# Nanobody variants against a DUF1566 domain-containing protein from Paracoccaceae

Target sequence: MLLARKPFKKLNDYKAIVCAFAFLAPSTHAVSANSSKTYFSKGPVAVDVMEGLEWMRCSIGQVWSDETCVGEPMQLHYAAISVVLERTLASSGEGWRLPTRKELIALIETNDEPPMINAKYFPATYAGSYWTADKNRFLANGHWVVNFYTGHSYGRAANTQSFAIRLVKDR

Starting nanobody (both chains are numbered sequentially): DVQLQASGGGSVQAGGSLRLSCVASQNVDDFLFVGWYRQVPGSQRERVALIVSDIASYAGSVEGRFTISRDNAKNSIYLQMNNLKPEDSAVYYCRAYDFLEYWGQGTQVTVSS

Structure prediction before any mutation:
Amino acid sequence: MLLARKPFKKLNDYKAIVCAFAFLAPSTHAVSANSSKTYFSKGPVAVDVMEGLEWMRCSIGQVWSDETCVGEPMQLHYAAISVVLERTLASSGEGWRLPTRKELIALIETNDEPPMINAKYFPATYAGSYWTADKNRFLANGHWVVNFYTGHSYGRAANTQSFAIRLVKDR
Amino acid sequence: DVQLQASGGGSVQAGGSLRLSCVASQNVDDFLFVGWYRQVPGSQRERVALIVSDIASYAGSVEGRFTISRDNAKNSIYLQMNNLKPEDSAVYYCRAYDFLEYWGQGTQVTVSS
């Protein structure tokens, strides 16, 4: 029997909430021009009910701890992705996969500063490129990535480059 | 419960070699990746070497001098460190990752000029 996936611990270690932001006067906020998408939070997983998807909230290489993602995102060559997916299936018993380009683009949100993602649901996202499952049909060995520093996708990534990974699964 | 035990640290002169060992309580192939990190007091831990299956990667500062390897029969991960420099002095930690992280207790490496 394979080692069962250990549940993520919810650590209630008291980070002092700095309530230095008592607004006694009218606040002038930058008003977001875009609607933020919401997810159903299920610990380390963000559930997109509308699209029937479950997202890992942390990038591969990070650990879910204290309602956030700690550690550095691991950046891997394209060839290593199949090993990551195979071991993830063996470890979790669940069909986690690379997102499509369209799915990963749907996580993009415009912010005042990178990363261009809703950090409430995807904290500590790497402000750079993430692999997608999509190949560029107009370029041999070209792959689509989504860059969360720029908020755009790019179709000319080569197999020899290293990028971050966020996994998704179908509900 | 996964445990990692690191050993093999010590003091050497610049240009010397050391071999670090890390013994896991389970088969190393059960993890998504394993690696070695180091930390100088007052700094964050930095990645030194990483291995996923048969694919190794290294920090630029150690590439060509350090080699990560594993021996699954012994549940062990190794770091061969050659041509050591004073800036390699740090506490070295082995890490295993499978959506949870597991760290060894650390082993001190001190390189004298």

All structures and binding changes were computed, not measured, with each outcome reflecting a model's assessment of the predicted interface.

## 1. Asp98Tyr and Phe99Tyr

In the binder's CDR3, Asp98 hydrogen-bonded to target Ser91, and Phe99 packed against target Met56, Ile60 and Thr88. This variant was expected to bind far more weakly than its parent, the starting design. No reliable pose emerged, and the effects of the two tyrosines could not be separated.

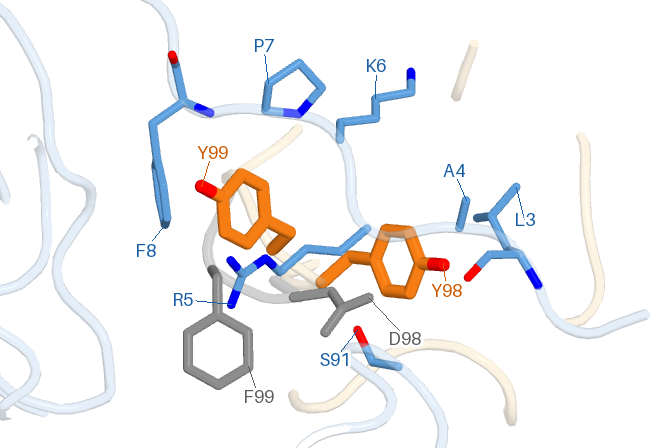
Asp98Tyr and Phe99Tyr overlaid on the parent's pose near target Leu3 to Phe8 and Ser91, with old side chains gray, new ones orange and target residues blue. Each close-up shows one of several predicted models, with close polar atoms joined by dashes; the text counts only contacts that most of the models share.

## 2. Tyr97Leu

CDR3 Tyr97 lay against target Ile60, Gly61, Gln62 and Val63, hydrogen-bonding to the backbone of Gly61 and Gln62. Predicted affinity was severely compromised by leucine. The complex could not be modelled with confidence, perhaps because leucine has neither a flat ring nor a polar group to offer this loop.

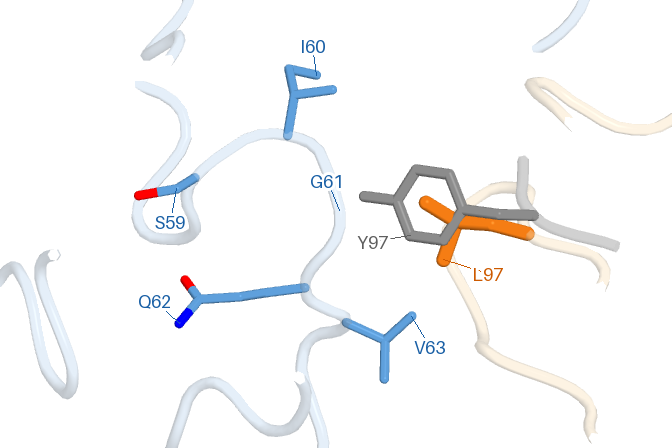
Tyr97Leu beside target Ser59 to Val63.

## 3. Ser53Val and Phe99Arg

CDR2 Ser53 rested on target Val83, while Phe99 contacted target Met56, Ile60 and Thr88. The predicted result was a large loss of binding, with no dependable pose. A charge in Phe99's largely nonpolar site was a plausible cause, although Val53 may have contributed.

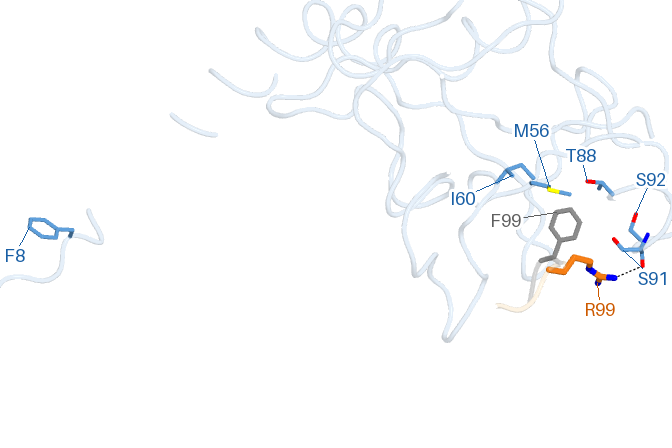
Phe99Arg with target Phe8, Met56, Ile60, Thr88, Ser91 and Ser92.

## 4. Ile55Val and Asp98Asn

CDR2 Ile55 packed on Ala80 in a target helix, and Asp98 hydrogen-bonded to target Ser91. Together, the edits produced tighter predicted binding, and the variant became the parent. Val55 only grazed target His77 and Ala79, and Asn98 made slight contact with Ser91. These sparse contacts did not explain the gain, and neither edit was tested alone.

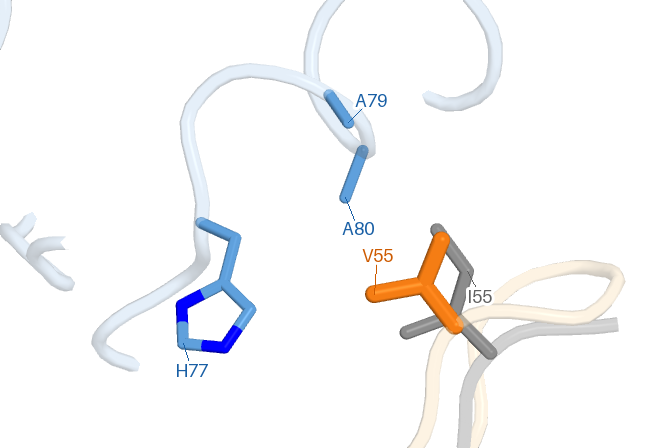
Ile55Val near target His77, Ala79 and Ala80.

## 5. Arg95Tyr

CDR3 Arg95 donated a hydrogen bond to the backbone of target Gly61. With tyrosine, binding was expected to be much weaker than the parent's. The binder's placement became uncertain, possibly because a rigid ring could not reach the carbonyl as flexible arginine had.

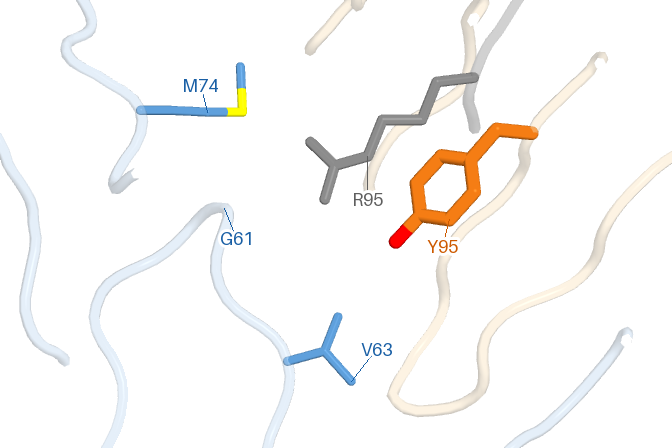
Arg95Tyr with target Gly61, Val63 and Met74.

## 6. Phe99Ser

The binder's Phe99 ring sat against target Met56, Ile60 and Thr88. Serine left predicted affinity badly compromised and the pose unresolved. So small and polar a side chain probably left this hydrophobic site unfilled.

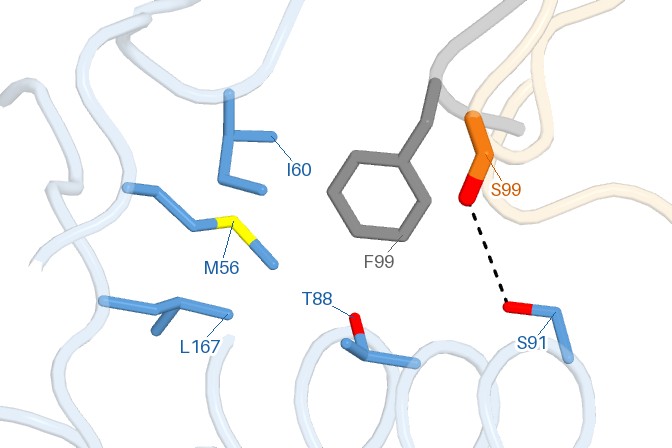
Phe99Ser among target Met56, Ile60, Thr88, Ser91 and Leu167.

## 7. Phe99Tyr

This edit, now made alone, added a hydroxyl to the ring that contacted target Met56, Ile60 and Thr88. The prediction was a large loss of binding, without a credible pose. Aromatic character was thus insufficient, suggesting that the site had little tolerance for extra length or polarity.

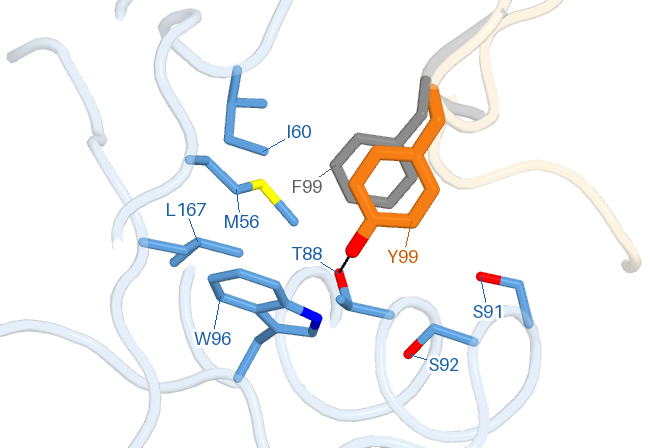
Phe99Tyr among target Met56, Ile60, Thr88, Ser91, Ser92, Trp96 and Leu167.

## 8. Tyr97His and Glu101Val

In CDR3, Tyr97 packed along target Ile60 to Gln62 and hydrogen-bonded to the backbone there, while Glu101 lay against target Val63. The pair produced far looser predicted binding and no reliable complex. Histidine may have been too short to replace tyrosine, but the contribution of Val101 was unknown.

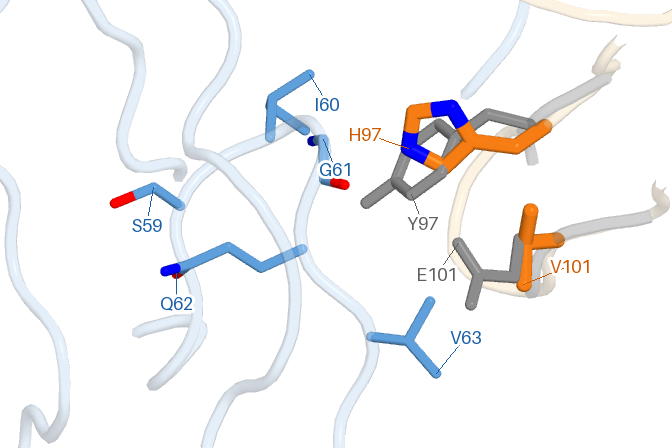
Tyr97His and Glu101Val overlaid on the parent's pose beside target Ser59 to Val63.

## 9. Tyr97Leu

This edit was repeated in the parent carrying Val55 and Asn98, where Tyr97 still packed on the target loop and bonded to its backbone. Binding was expected to be much weaker, and the pose was again uncertain. Hydrophobic bulk alone seemed inadequate in either background.

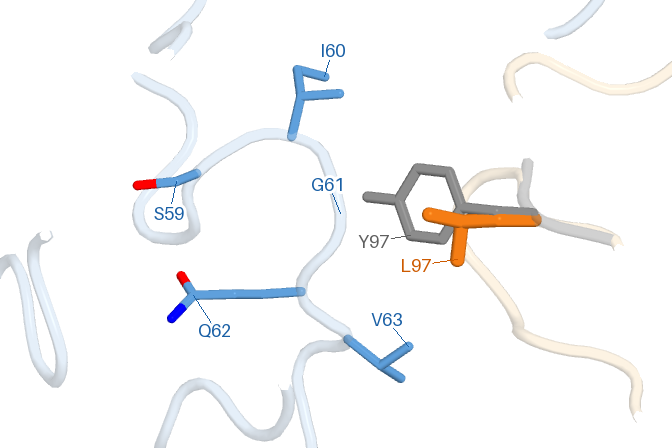
Tyr97Leu overlaid on the parent's pose near target Ser59 to Val63.

## 10. Phe31Leu and Tyr97Thr

CDR1 Phe31 hydrogen-bonded through its backbone to target Arg87, and Tyr97 engaged target Ile60 to Gln62. Predicted affinity fell steeply, and no convincing pose was found. Leucine could in principle retain a backbone bond, so the loss of tyrosine's ring and reach was the likelier cause.

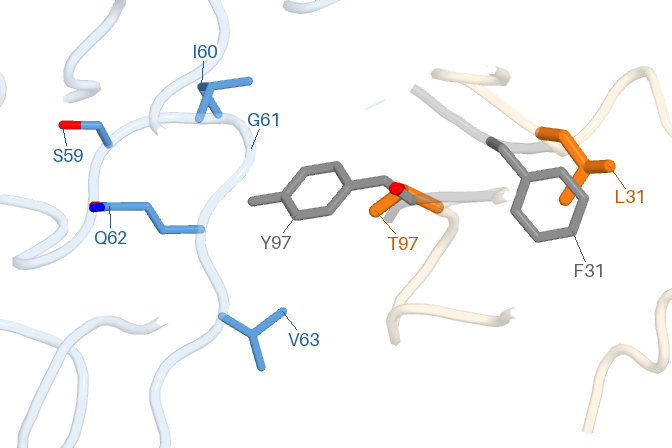
Phe31Leu and Tyr97Thr overlaid on the parent's pose, with target Ser59 to Val63.

## 11. Asp29Glu

CDR1 Asp29 packed against target Arg87 and formed a salt bridge with it. The predicted result with glutamate was a large loss of binding. Glu29 merely brushed Arg87, and binder Val52 lost its packing on target Val83, although Tyr97 regained target Val63. Since the charge was unchanged, the salt bridge appeared to depend on aspartate's shorter length.

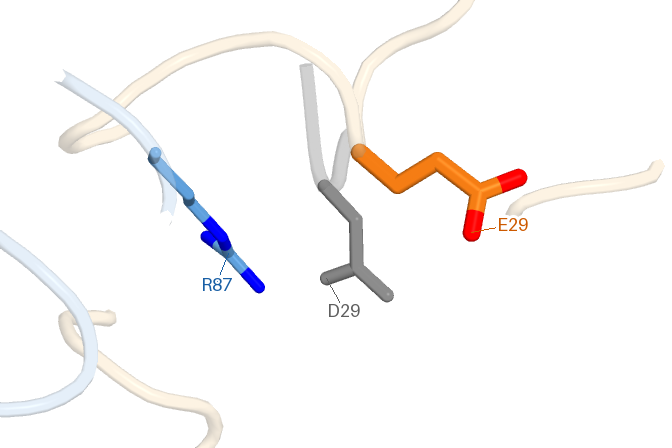
Asp29Glu beside target Arg87.

## 12. Leu32Ile

CDR1 Leu32 contacted Val84 and Arg87 on the target's helical surface. Isoleucine produced tighter predicted binding and was carried forward. Ile32 kept the packing on Val84 but not on Arg87. Its β-branched shape may have fitted better, though the contacts alone did not account for the gain.

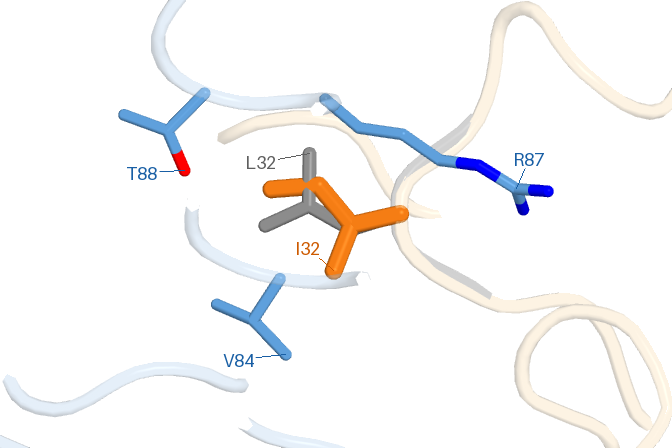
Leu32Ile near target Val84, Arg87 and Thr88, with the old binder overlaid on the new pose.

## 13. Ile32Phe and Ser53Tyr

Binder Ile32 and Ser53 rested on target Val84 and Val83, respectively. This variant was expected to bind far more weakly than the parent and could not be placed reliably. Either aromatic ring might have crowded the helix.

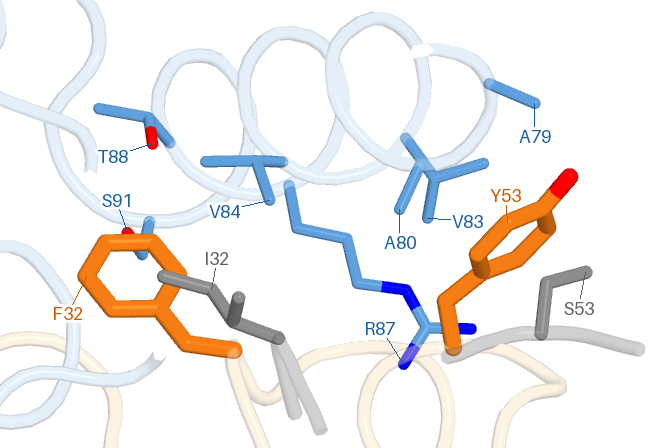
Ile32Phe and Ser53Tyr with target Ala79, Ala80, Val83, Val84, Arg87, Thr88 and Ser91.

## 14. Asp29Leu and Phe33Gly

In CDR1, Asp29 formed the salt bridge to target Arg87, and Phe33 packed on target Gly61 and Met74. Predicted affinity was severely compromised, with no settled pose. The edits removed both a complementary charge and a packing ring, and either loss might have sufficed.

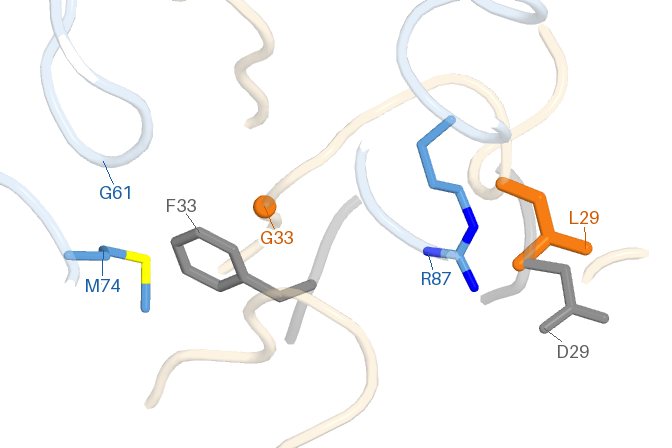
Asp29Leu and Phe33Gly with target Gly61, Met74 and Arg87.

## 15. Val28Ile and Ala56Thr

Neither Val28 in CDR1 nor Ala56 in CDR2 touched the target consistently. The prediction for the pair was a gain in binding, and both were retained. Ile28 lightly touched target Arg87, as Thr56 did target His77. The pose shifted, settling binder Val55 onto target His77, Ala79 and Ala80 and separating framework Arg70 from the like-charged target Arg87. The benefit may therefore have been indirect, and could not be assigned to either edit.

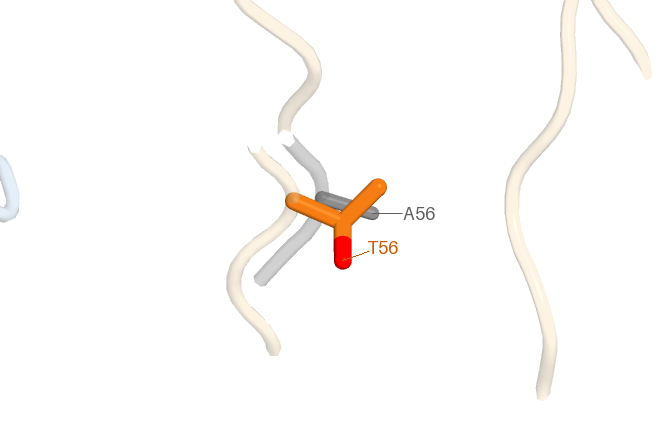
Ala56Thr, with no target residue close enough to be drawn.

## 16. Ser53Gly

CDR2 Ser53 packed against target Val83. Glycine produced tighter predicted binding, and this variant became the parent. Gly53 made only glancing contact with target Val83 and Arg87, and binder Arg70 moved back near Arg87. The contacts offered no clear explanation, although glycine may have relieved crowding or backbone strain.

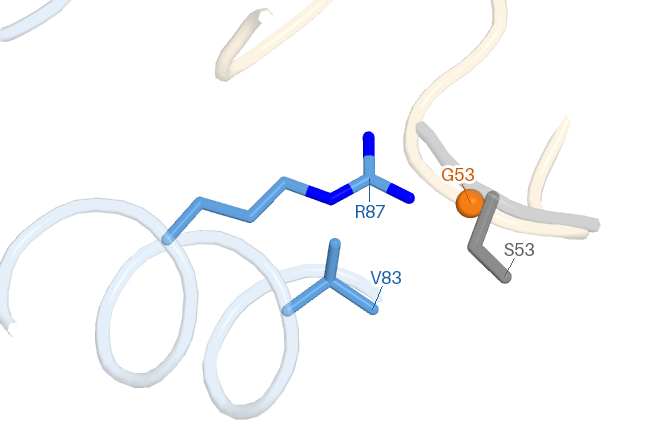
Ser53Gly near target Val83 and Arg87.

## 17. Val52Ala and Tyr97Leu

CDR2 Val52 packed on target Leu76, Ala80 and Val83, while Tyr97 held target Ile60 to Gln62. Binding was expected to be much weaker than the parent's, and no trustworthy pose resulted. Tyr97Leu alone had behaved similarly, so little could be inferred about Ala52.

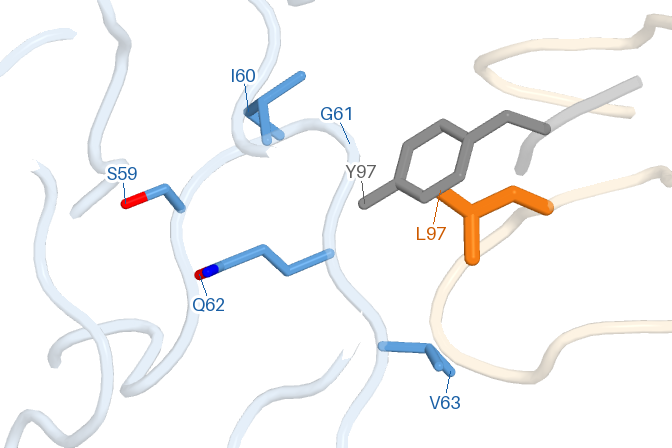
Tyr97Leu next to target Ser59 to Val63.

## 18. Ile32Glu and Phe99Trp

In this parent, Ile32 contacted target Val84 and Arg87, and Phe99 contacted target Met56, Ile60 and Thr88. Predicted affinity dropped sharply, leaving the pose undefined. Glutamate may have suited Val84 poorly despite the nearby arginine, and tryptophan may have been too large for its site.

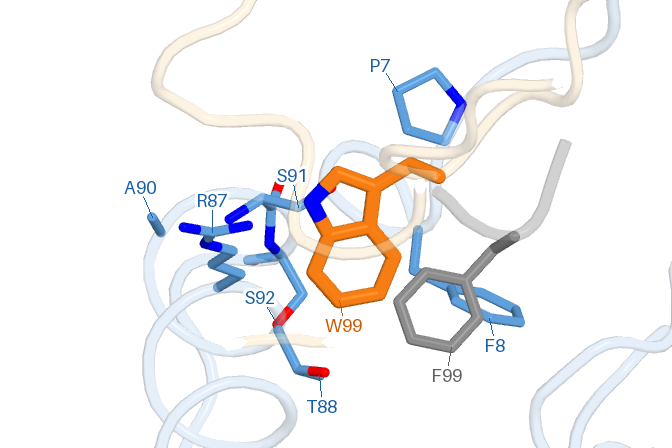
Phe99Trp overlaid on the parent's pose near target Pro7, Phe8, Arg87, Thr88 and Ala90 to Ser92.

## The final design and the target's preferences

Variant 16 was the best overall, carrying Val28Ile, Leu32Ile, Ser53Gly, Ile55Val, Ala56Thr and Asp98Asn. Its interface was modelled with confidence, and its predicted binding was far stronger than the starting design's.

Final sequence: DVQLQASGGGSVQAGGSLRLSCVASQNIDDFIFVGWYRQVPGSQRERVALIVGDVTSYAGSVEGRFTISRDNAKNSIYLQMNNLKPEDSAVYYCRAYNFLEYWGQGTQVTVSS

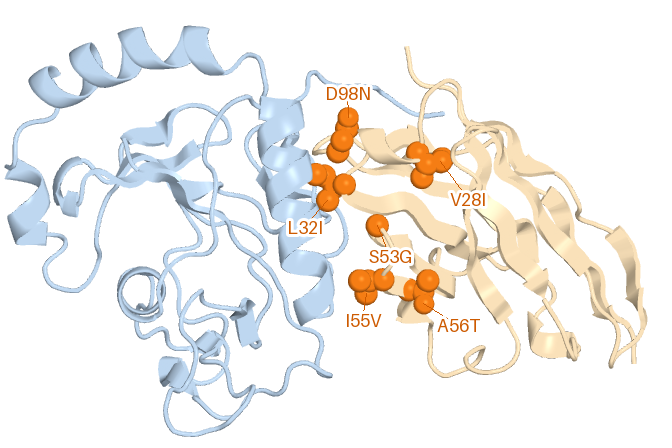
The final complex, with the target pale blue, the binder pale orange and side chains that differ from the start shown as orange spheres.

The predictions favored preserving the binder's CDR3 anchors: Arg95 and Tyr97 for hydrogen bonds to the target backbone around Gly61, and the nonpolar ring of Phe99 against target Met56, Ile60 and Thr88. At target Arg87, they favored the short acidic side chain of Asp29, accompanied by the backbone bond from Phe31.

Along the target's helical surface, the preferred binder residues were compact and aliphatic, with Ile32 on Val84 and Val52 and Val55 around Ala80, together with glycine at position 53. Binder Phe33, Arg47 and Leu50 covered target Met74, and Arg47 also formed a salt bridge with target Glu72, although none of these was tested alone.

The predictions argued against replacing binder residues 29, 95, 97 or 99, even with close relatives such as glutamate for Asp29 or tyrosine for Phe99. Bulky rings at 32 and 53 and a charge at 32 also appeared unfavorable, though only in paired edits. The favored changes were modest ones around intact anchors.